Interviewer: Which surface does this minibinder cover on its target, a ricin B lectin domain-containing protein from a Flavobacteriales bacterium?
The target sequence is MYRKALFGLILLAGFGTSAAIAQCKSLAKTSCVPSLGDYLPNGRLYQSVVEKGTSGELHMVLNGGQHYRIITCADEKLGATEWVLKDANGKVLFDNREHNMAQVWDIEVSTTQEFVMELEVGEKRGVGRGCSCVLVGYKRSPLDQLSE
The starting binder is QPPPPGELDRPLTDADRAEFRRLYREKVAPRLGRDPDIVLGPPGNELPSDLTPEERAEFRALIRSR

Here is the predicted structure of the unmutated complex.
Amino acid sequence: MYRKALFGLILLAGFGTSAAIAQCKSLAKTSCVPSLGDYLPNGRLYQSVVEKGTSGELHMVLNGGQHYRIITCADEKLGATEWVLKDANGKVLFDNREHNMAQVWDIEVSTTQEFVMELEVGEKRGVGRGCSCVLVGYKRSPLDQLSE
Amino acid sequence: QPPPPGELDRPLTDADRAEFRRLYREKVAPRLGRDPDIVLGPPGNELPSDLTPEERAEFRALIRSR
Repeated sequence: MYRKALFGLILLAGFGTSAAIAQCKSLAKTSCVPSLGDYLPNGRLYQSVVEKGTSGELHMVLNGGQHYRIITCADEKLGATEWVLKDANGKVLFDNREHNMAQVWDIEVSTTQEFVMELEVGEKRGVGRGCSCVLVGYKRSPLDQLSE
Repeated sequence: QPPPPGELDRPLTDADRAEFRRLYREKVAPRLGRDPDIVLGPPGNELPSDLTPEERAEFRALIRSR
């Protein structure tokens, strides 16, 4: 029952590492990375070559006490990415359509927990194929550094 | 008079963000029926878009007092 989600994650990681990854890394460097600001990349780069109008899901665990920046970018011909962030129970926490199609949003959690990000890359009636990327940056809490 | 564009006079420090988390947990999350342990907002030096003008003013006052 719950193994379907694990298989989905495994398949994405296993199948996304070949020539498509190399093609999308250039896009990530030029279009996603500049949005990091003072957030650090921590190997959380999700990328795929997709058709315009493609939908997808990402499952991510965010650690309590850390600040995250979720960055979406895609080849210009795909158009803006629509995305929604849900908690593990499926409750919608953020929908970028309500925020002027924001491609970058910050999230901070007090307790470590899982989130689901649902994406739609461009309009369904459009034609095109290109890279879609999600980059997650983080900042360490300075409060974890203070002892006195 | 309303403040100029760019909502805050200075970049948020980590201490400022801790005070905002407290305000968010105590007032904003209950008003929106949202999990107080999850804080969402636009990037940079802006306060979240779902604050009321009163909540925005309260946060600015907290930052200024520090």

Designer: It covers the target strand from Val104 to Glu108, a hydrophobic patch of Leu93, Phe94, Ile107 and Phe115, and nearby loops. A binder loop pairs with that strand through backbone hydrogen bonds, while Arg21 on the binder's first helix forms a salt bridge with target Glu108. All structures and binding effects here are computed, not measured.

Interviewer: The first round changes aspartate 14 to glycine and glycine 41 to tyrosine. What happens?

Designer: The pair is predicted to boost binding, so it becomes the parent, the design that further changes build on. Tyr41, in the binder loop, keeps the backbone pairing with target Asp106 and adds a backbone hydrogen bond to Trp105. Helix position 14 loosens its contact with target Pro142. The new bond may help, but this round cannot separate the changes.

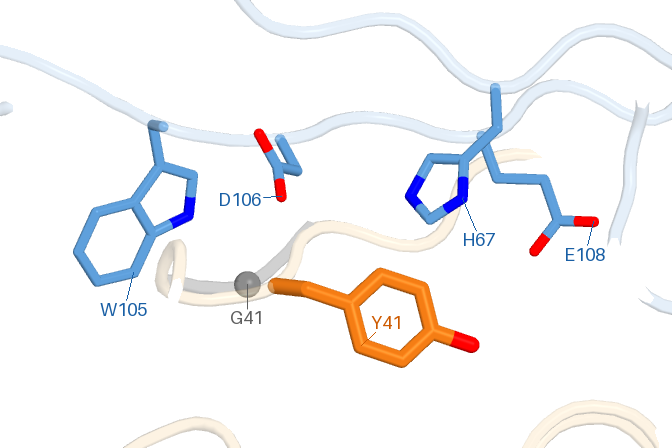
Glycine 41 to tyrosine near target His67, Trp105, Asp106 and Glu108, with the old residue gray, the new orange and the target blue. Dashes in these pictures mark polar contacts in a single prediction; only those that persist from model to model count as bonds in the text.

Interviewer: What about isoleucine 38 to alanine with proline 42 to phenylalanine?

Designer: This is a much poorer predicted binder, with no reliable placement on the target. In the parent's loop, Ile38 nestles against target Leu93, Ile107, Gln113 and Phe115, and Pro42 rests on Trp105. Alanine probably leaves that patch underfilled, though replacing the rigid proline could also matter.

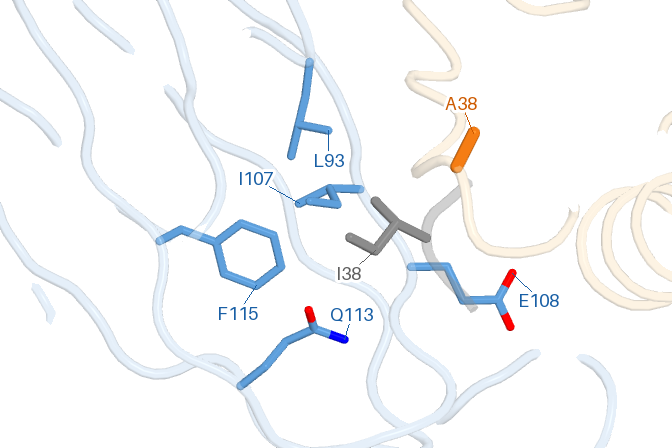
Isoleucine 38 to alanine, overlaid on the parent's pose, near target Leu93, Ile107, Gln113 and Phe115.

Interviewer: And leucine 40 to isoleucine with proline 43 to histidine?

Designer: Together they are predicted to boost binding greatly, and both carry forward. Ile40 keeps target Leu93 and Ile107 but releases Phe94 and Trp105. His43 retains proline's contacts with Val104 and Trp105 and adds a hydrogen bond to Asp106, while binder Arg34 gains bonds to the backbone of target Val92 and Leu93. Isoleucine's branching favors an extended backbone, which may suit strand pairing, but either change could be responsible.

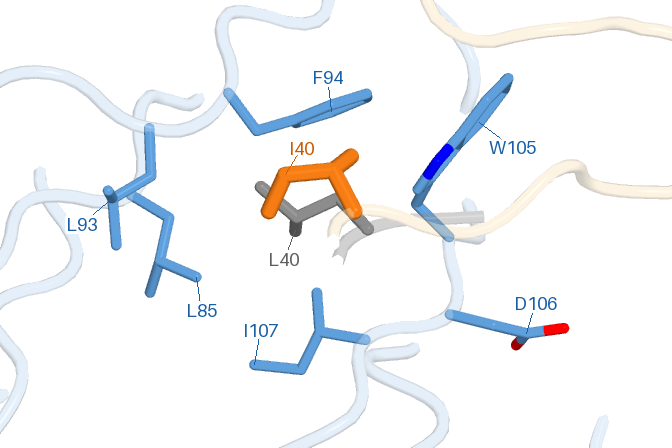
Leucine 40 to isoleucine beside target Leu93, Phe94, Trp105 and Ile107.

Interviewer: How do valine 39 to arginine and serine 49 to methionine fare?

Designer: They are predicted to diminish binding sharply. Arg39 adds a salt bridge to target Glu108 and a hydrogen bond to Ser110. Further along the loop, Met49 lies against Phe94, His99 and Trp105 but gives up serine's hydrogen bonds to Glu98 and His99. Binder Arg21 also loses its bond to Ser110. The new contacts apparently do not repay those lost.

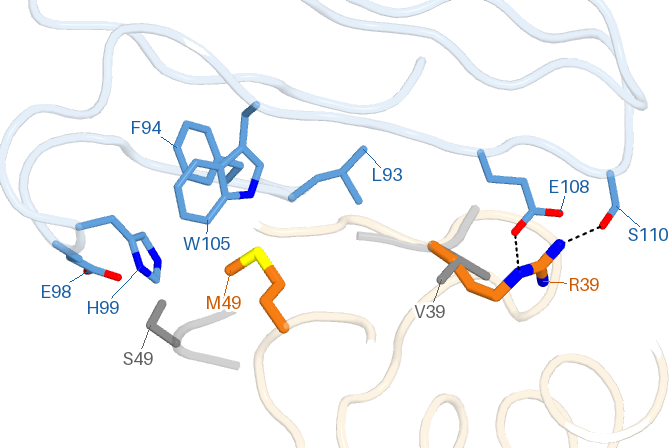
Valine 39 to arginine and serine 49 to methionine, with target Glu98, His99, Trp105, Glu108 and Ser110.

Interviewer: What does proline 3 to leucine do?

Designer: Predicted binding is essentially unchanged, and the parent stays. Neither residue makes lasting contact with the target from this loop near the binder's N-terminus.

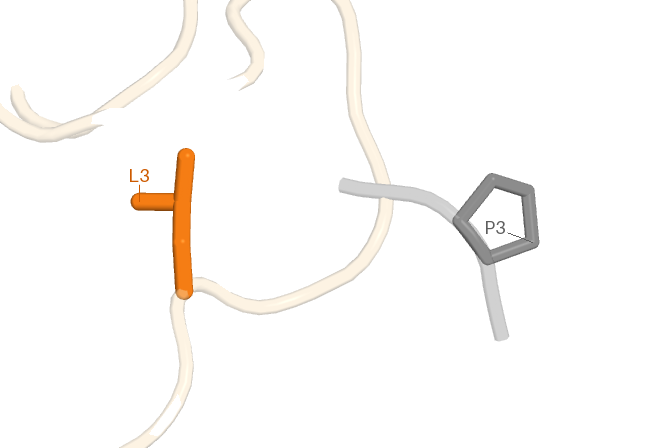
Proline 3 to leucine, with the old binder overlaid on the new pose and no target residue close enough to draw.

Interviewer: And glycine 14 to aspartate?

Designer: That leaves predicted binding about level too, so it is not kept. Gly14 has no persistent target contact, and Asp14 only grazes Glu148. This suggests Tyr41 supplied the first round's gain.

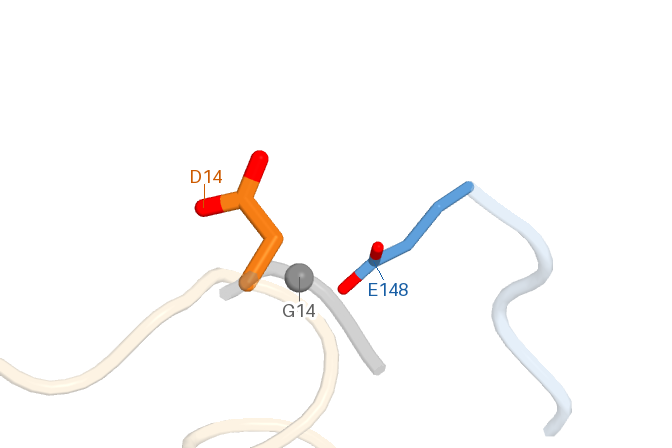
Glycine 14 to aspartate near target Glu148.

Interviewer: Suppose glycine 14 to aspartate comes with histidine 43 to tyrosine?

Designer: That gives a better predicted binder and a new parent. Tyr43 loses histidine's hydrogen bond to target Asp106 but lies against Val104, Trp105 and Asp106, while Asp14 merely brushes Gln145. Since aspartate alone makes little difference, tyrosine is the likely cause, perhaps because its larger ring covers this surface better.

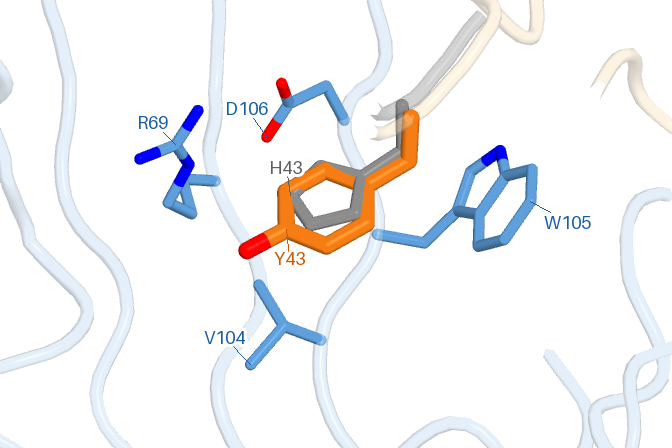
Histidine 43 to tyrosine beside target Val104, Trp105 and Asp106.

Interviewer: Take arginine 21 to phenylalanine with leucine 32 to alanine.

Designer: The result is a far poorer predicted binder, and its position on the target is uncertain. Phenylalanine cannot form Arg21's salt bridge with target Glu108. Leu32 hardly reaches target Lys91, but might support the binder's own helix, so either loss could count.

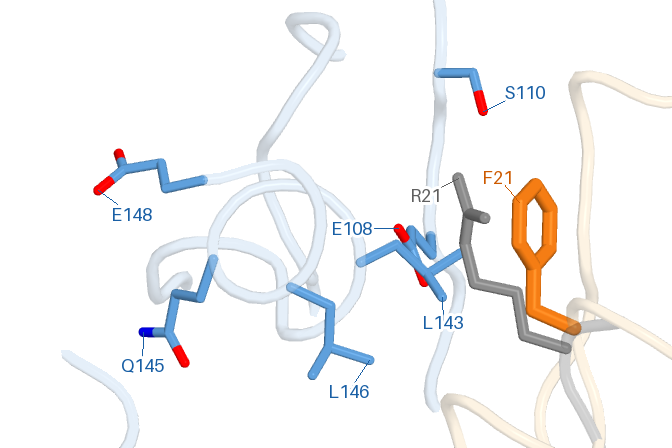
Arginine 21 to phenylalanine near target Glu108, Ser110 and Leu143.

Interviewer: What of arginine 21 to glutamate with valine 39 to arginine?

Designer: These are predicted to diminish binding severely, leaving no dependable model of the complex. Glu21 would put a negative charge where the parent pairs arginine with target Glu108. Arg39 evidently fails to compensate, and may itself disturb Val39's backbone pairing with that glutamate.

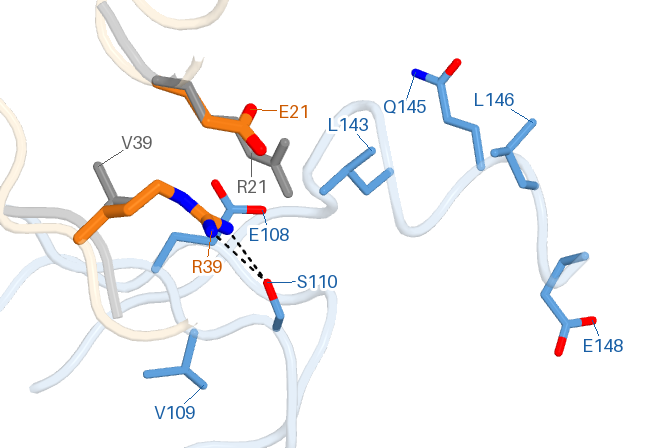
Arginine 21 to glutamate and valine 39 to arginine near target Glu108, Val109 and Ser110.

Interviewer: How about glutamate 19 to alanine with tyrosine 43 to proline?

Designer: This variant is a much poorer predicted binder, without a settled binding mode. Helix residue Glu19 has no regular target contact, so suspicion falls on losing Tyr43's ring from target Val104, Trp105 and Asp106. Still, earlier designs accommodate Pro43, and Glu19 could matter within the binder.

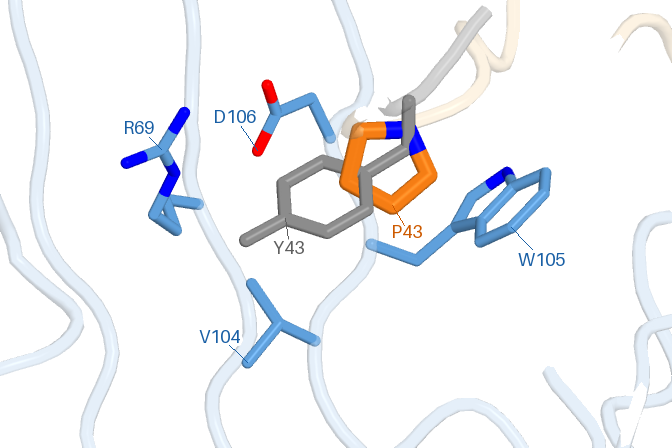
Tyrosine 43 to proline near target Val104, Trp105 and Asp106.

Interviewer: And tyrosine 43 to tryptophan with leucine 47 to glutamate?

Designer: The combination is predicted to diminish binding greatly, and no convincing complex emerges. Tryptophan may be too bulky for tyrosine's place. Alternatively, charge may be unwelcome at loop position 47, where leucine lightly touches target His99 and Trp105.

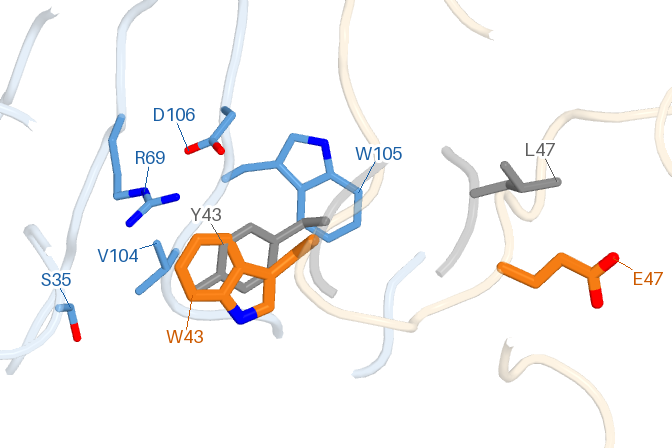
Tyrosine 43 to tryptophan and leucine 47 to glutamate, with target Arg69, Val104, Trp105 and Asp106.

Interviewer: What follows from tyrosine 41 to phenylalanine with tyrosine 43 to lysine?

Designer: A far poorer predicted binder, whose placement is unresolved. The parent's Tyr41 contacts target His67, Asp106, Ile107 and Glu108, and hydrogen-bonds to Glu108. Phenylalanine removes its hydroxyl, while lysine swaps the ring at 43 for a flexible, charged chain. Their effects cannot be told apart.

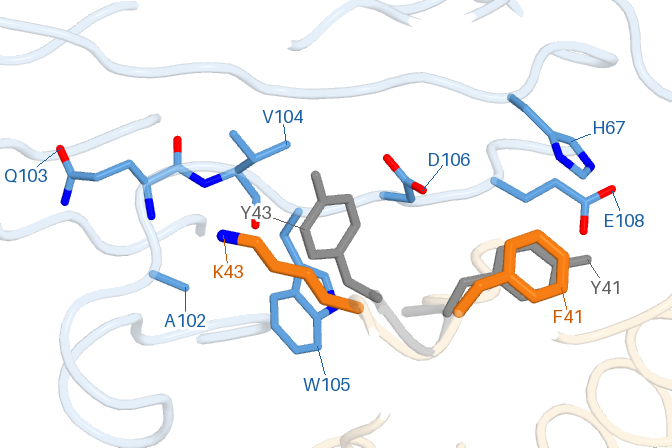
Tyrosine 41 to phenylalanine and tyrosine 43 to lysine, overlaid on the parent's pose, near target His67, Val104, Trp105, Asp106 and Glu108.

Interviewer: What about arginine 21 to isoleucine alone?

Designer: It is predicted to diminish binding. Ile21 still touches target Glu108 and reaches Pro142 and Leu143, but the salt bridge is gone, as is binder Asp35's hydrogen bond to target Gln113. Hydrophobic contact seems an inadequate substitute for positive charge here, consistent with the other replacements at 21.

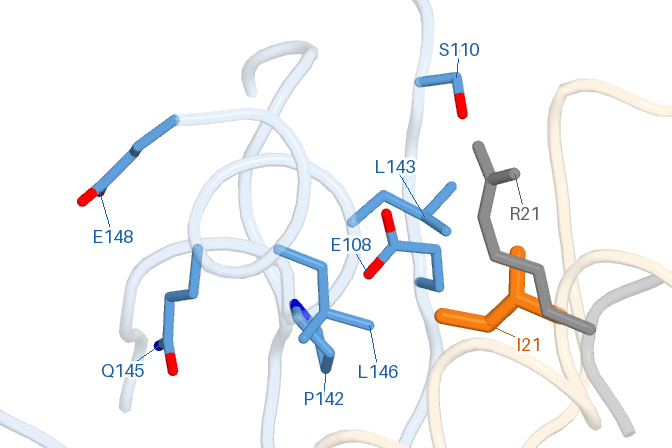
Arginine 21 to isoleucine near target Glu108, Pro142 and Leu143.

Interviewer: And leucine 32 to aspartate with isoleucine 40 to leucine?

Designer: That makes a much poorer predicted binder, which cannot be placed with confidence. Leucine may fit target Leu93 and Ile107 less well than Ile40 does, although the starting design accommodates it. Aspartate, which helices generally disfavor, could also unsettle the binder around position 32.

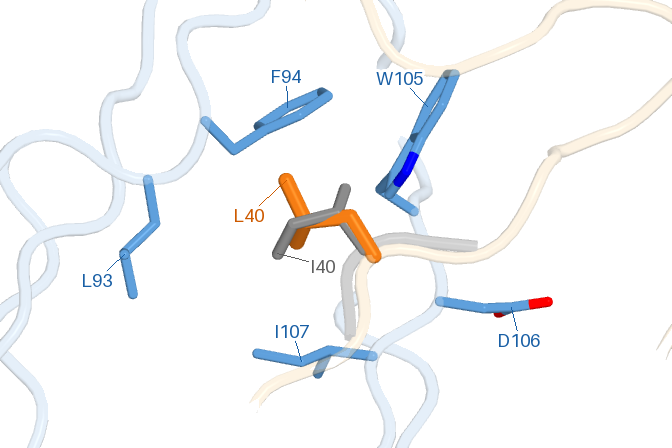
Isoleucine 40 to leucine near target Leu93, Phe94, Trp105 and Ile107.

Interviewer: How does valine 39 to arginine do with proline 48 to isoleucine?

Designer: The pair is predicted to diminish binding steeply, with no trustworthy arrangement on the target. Val39 pairs with target Glu108 through its backbone, and Pro48 only skims His99 and Trp105, so the contacts explain little. Both may shape the loop. Every Arg39 variant fares badly, though always with a second change.

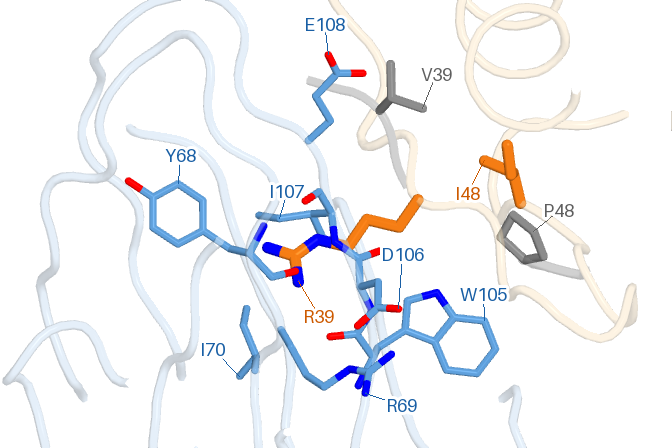
Valine 39 to arginine and proline 48 to isoleucine, overlaid on the parent's pose, near target Trp105, Asp106, Ile107 and Glu108.

Interviewer: What does tyrosine 41 to proline do?

Designer: It is predicted to boost binding, and is kept. Pro41 retains the backbone hydrogen bond to target Trp105 and sits against Asp106 and Glu108, while binder Ile38 regains contact with Ile107. Yet proline lacks a backbone NH and loses the pairing with Asp106, along with tyrosine's bond to Glu108 and contacts with His67 and Ile107. Stiffening the loop in a suitable shape may outweigh those losses.

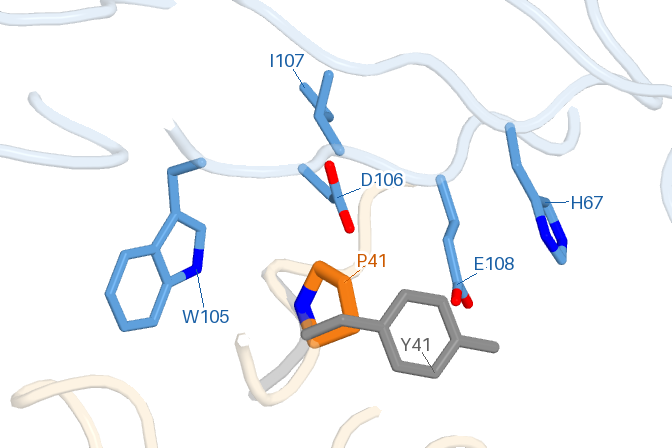
Tyrosine 41 to proline near target His67, Trp105, Asp106 and Glu108.

Interviewer: Which design is best overall?

Designer: That one, a far better predicted binder than the start, with a confidently modelled interface. Its net changes are leucine 40 to isoleucine, glycine 41 to proline and proline 43 to tyrosine.
Its sequence is QPPPPGELDRPLTDADRAEFRRLYREKVAPRLGRDPDIVIPPYGNELPSDLTPEERAEFRALIRSR

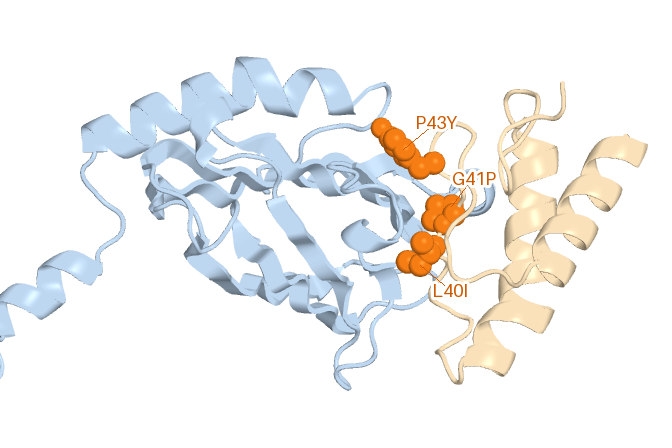
The final complex, with the target pale blue, the binder pale orange and side chains that differ from the start as orange spheres.

Interviewer: So what does this target want from a binder?

Designer: The predictions favor a loop running along the target's strand, with binder Asp37 and Val39 pairing their backbones with Ser110 and Glu108. Branched hydrophobic side chains at binder positions 38 and 40 cover target Leu93 and Ile107. Proline is preferred at 41, and tyrosine at 43 over target Val104 and Trp105. Around this core, binder Arg21 supplies positive charge for Glu108, Arg34 bonds to the backbone of Val92 and Leu93, and a small, polar Ser49 bonds to Glu98 and His99. Positions 3 and 14 seem to matter little.

The clearest thing to avoid is losing the charge at 21. On weaker evidence from paired changes, the predictions also disfavor shrinking Ile38, putting arginine at 39, and replacing Leu32, Tyr43 or Ser49, even when the swap adds contacts.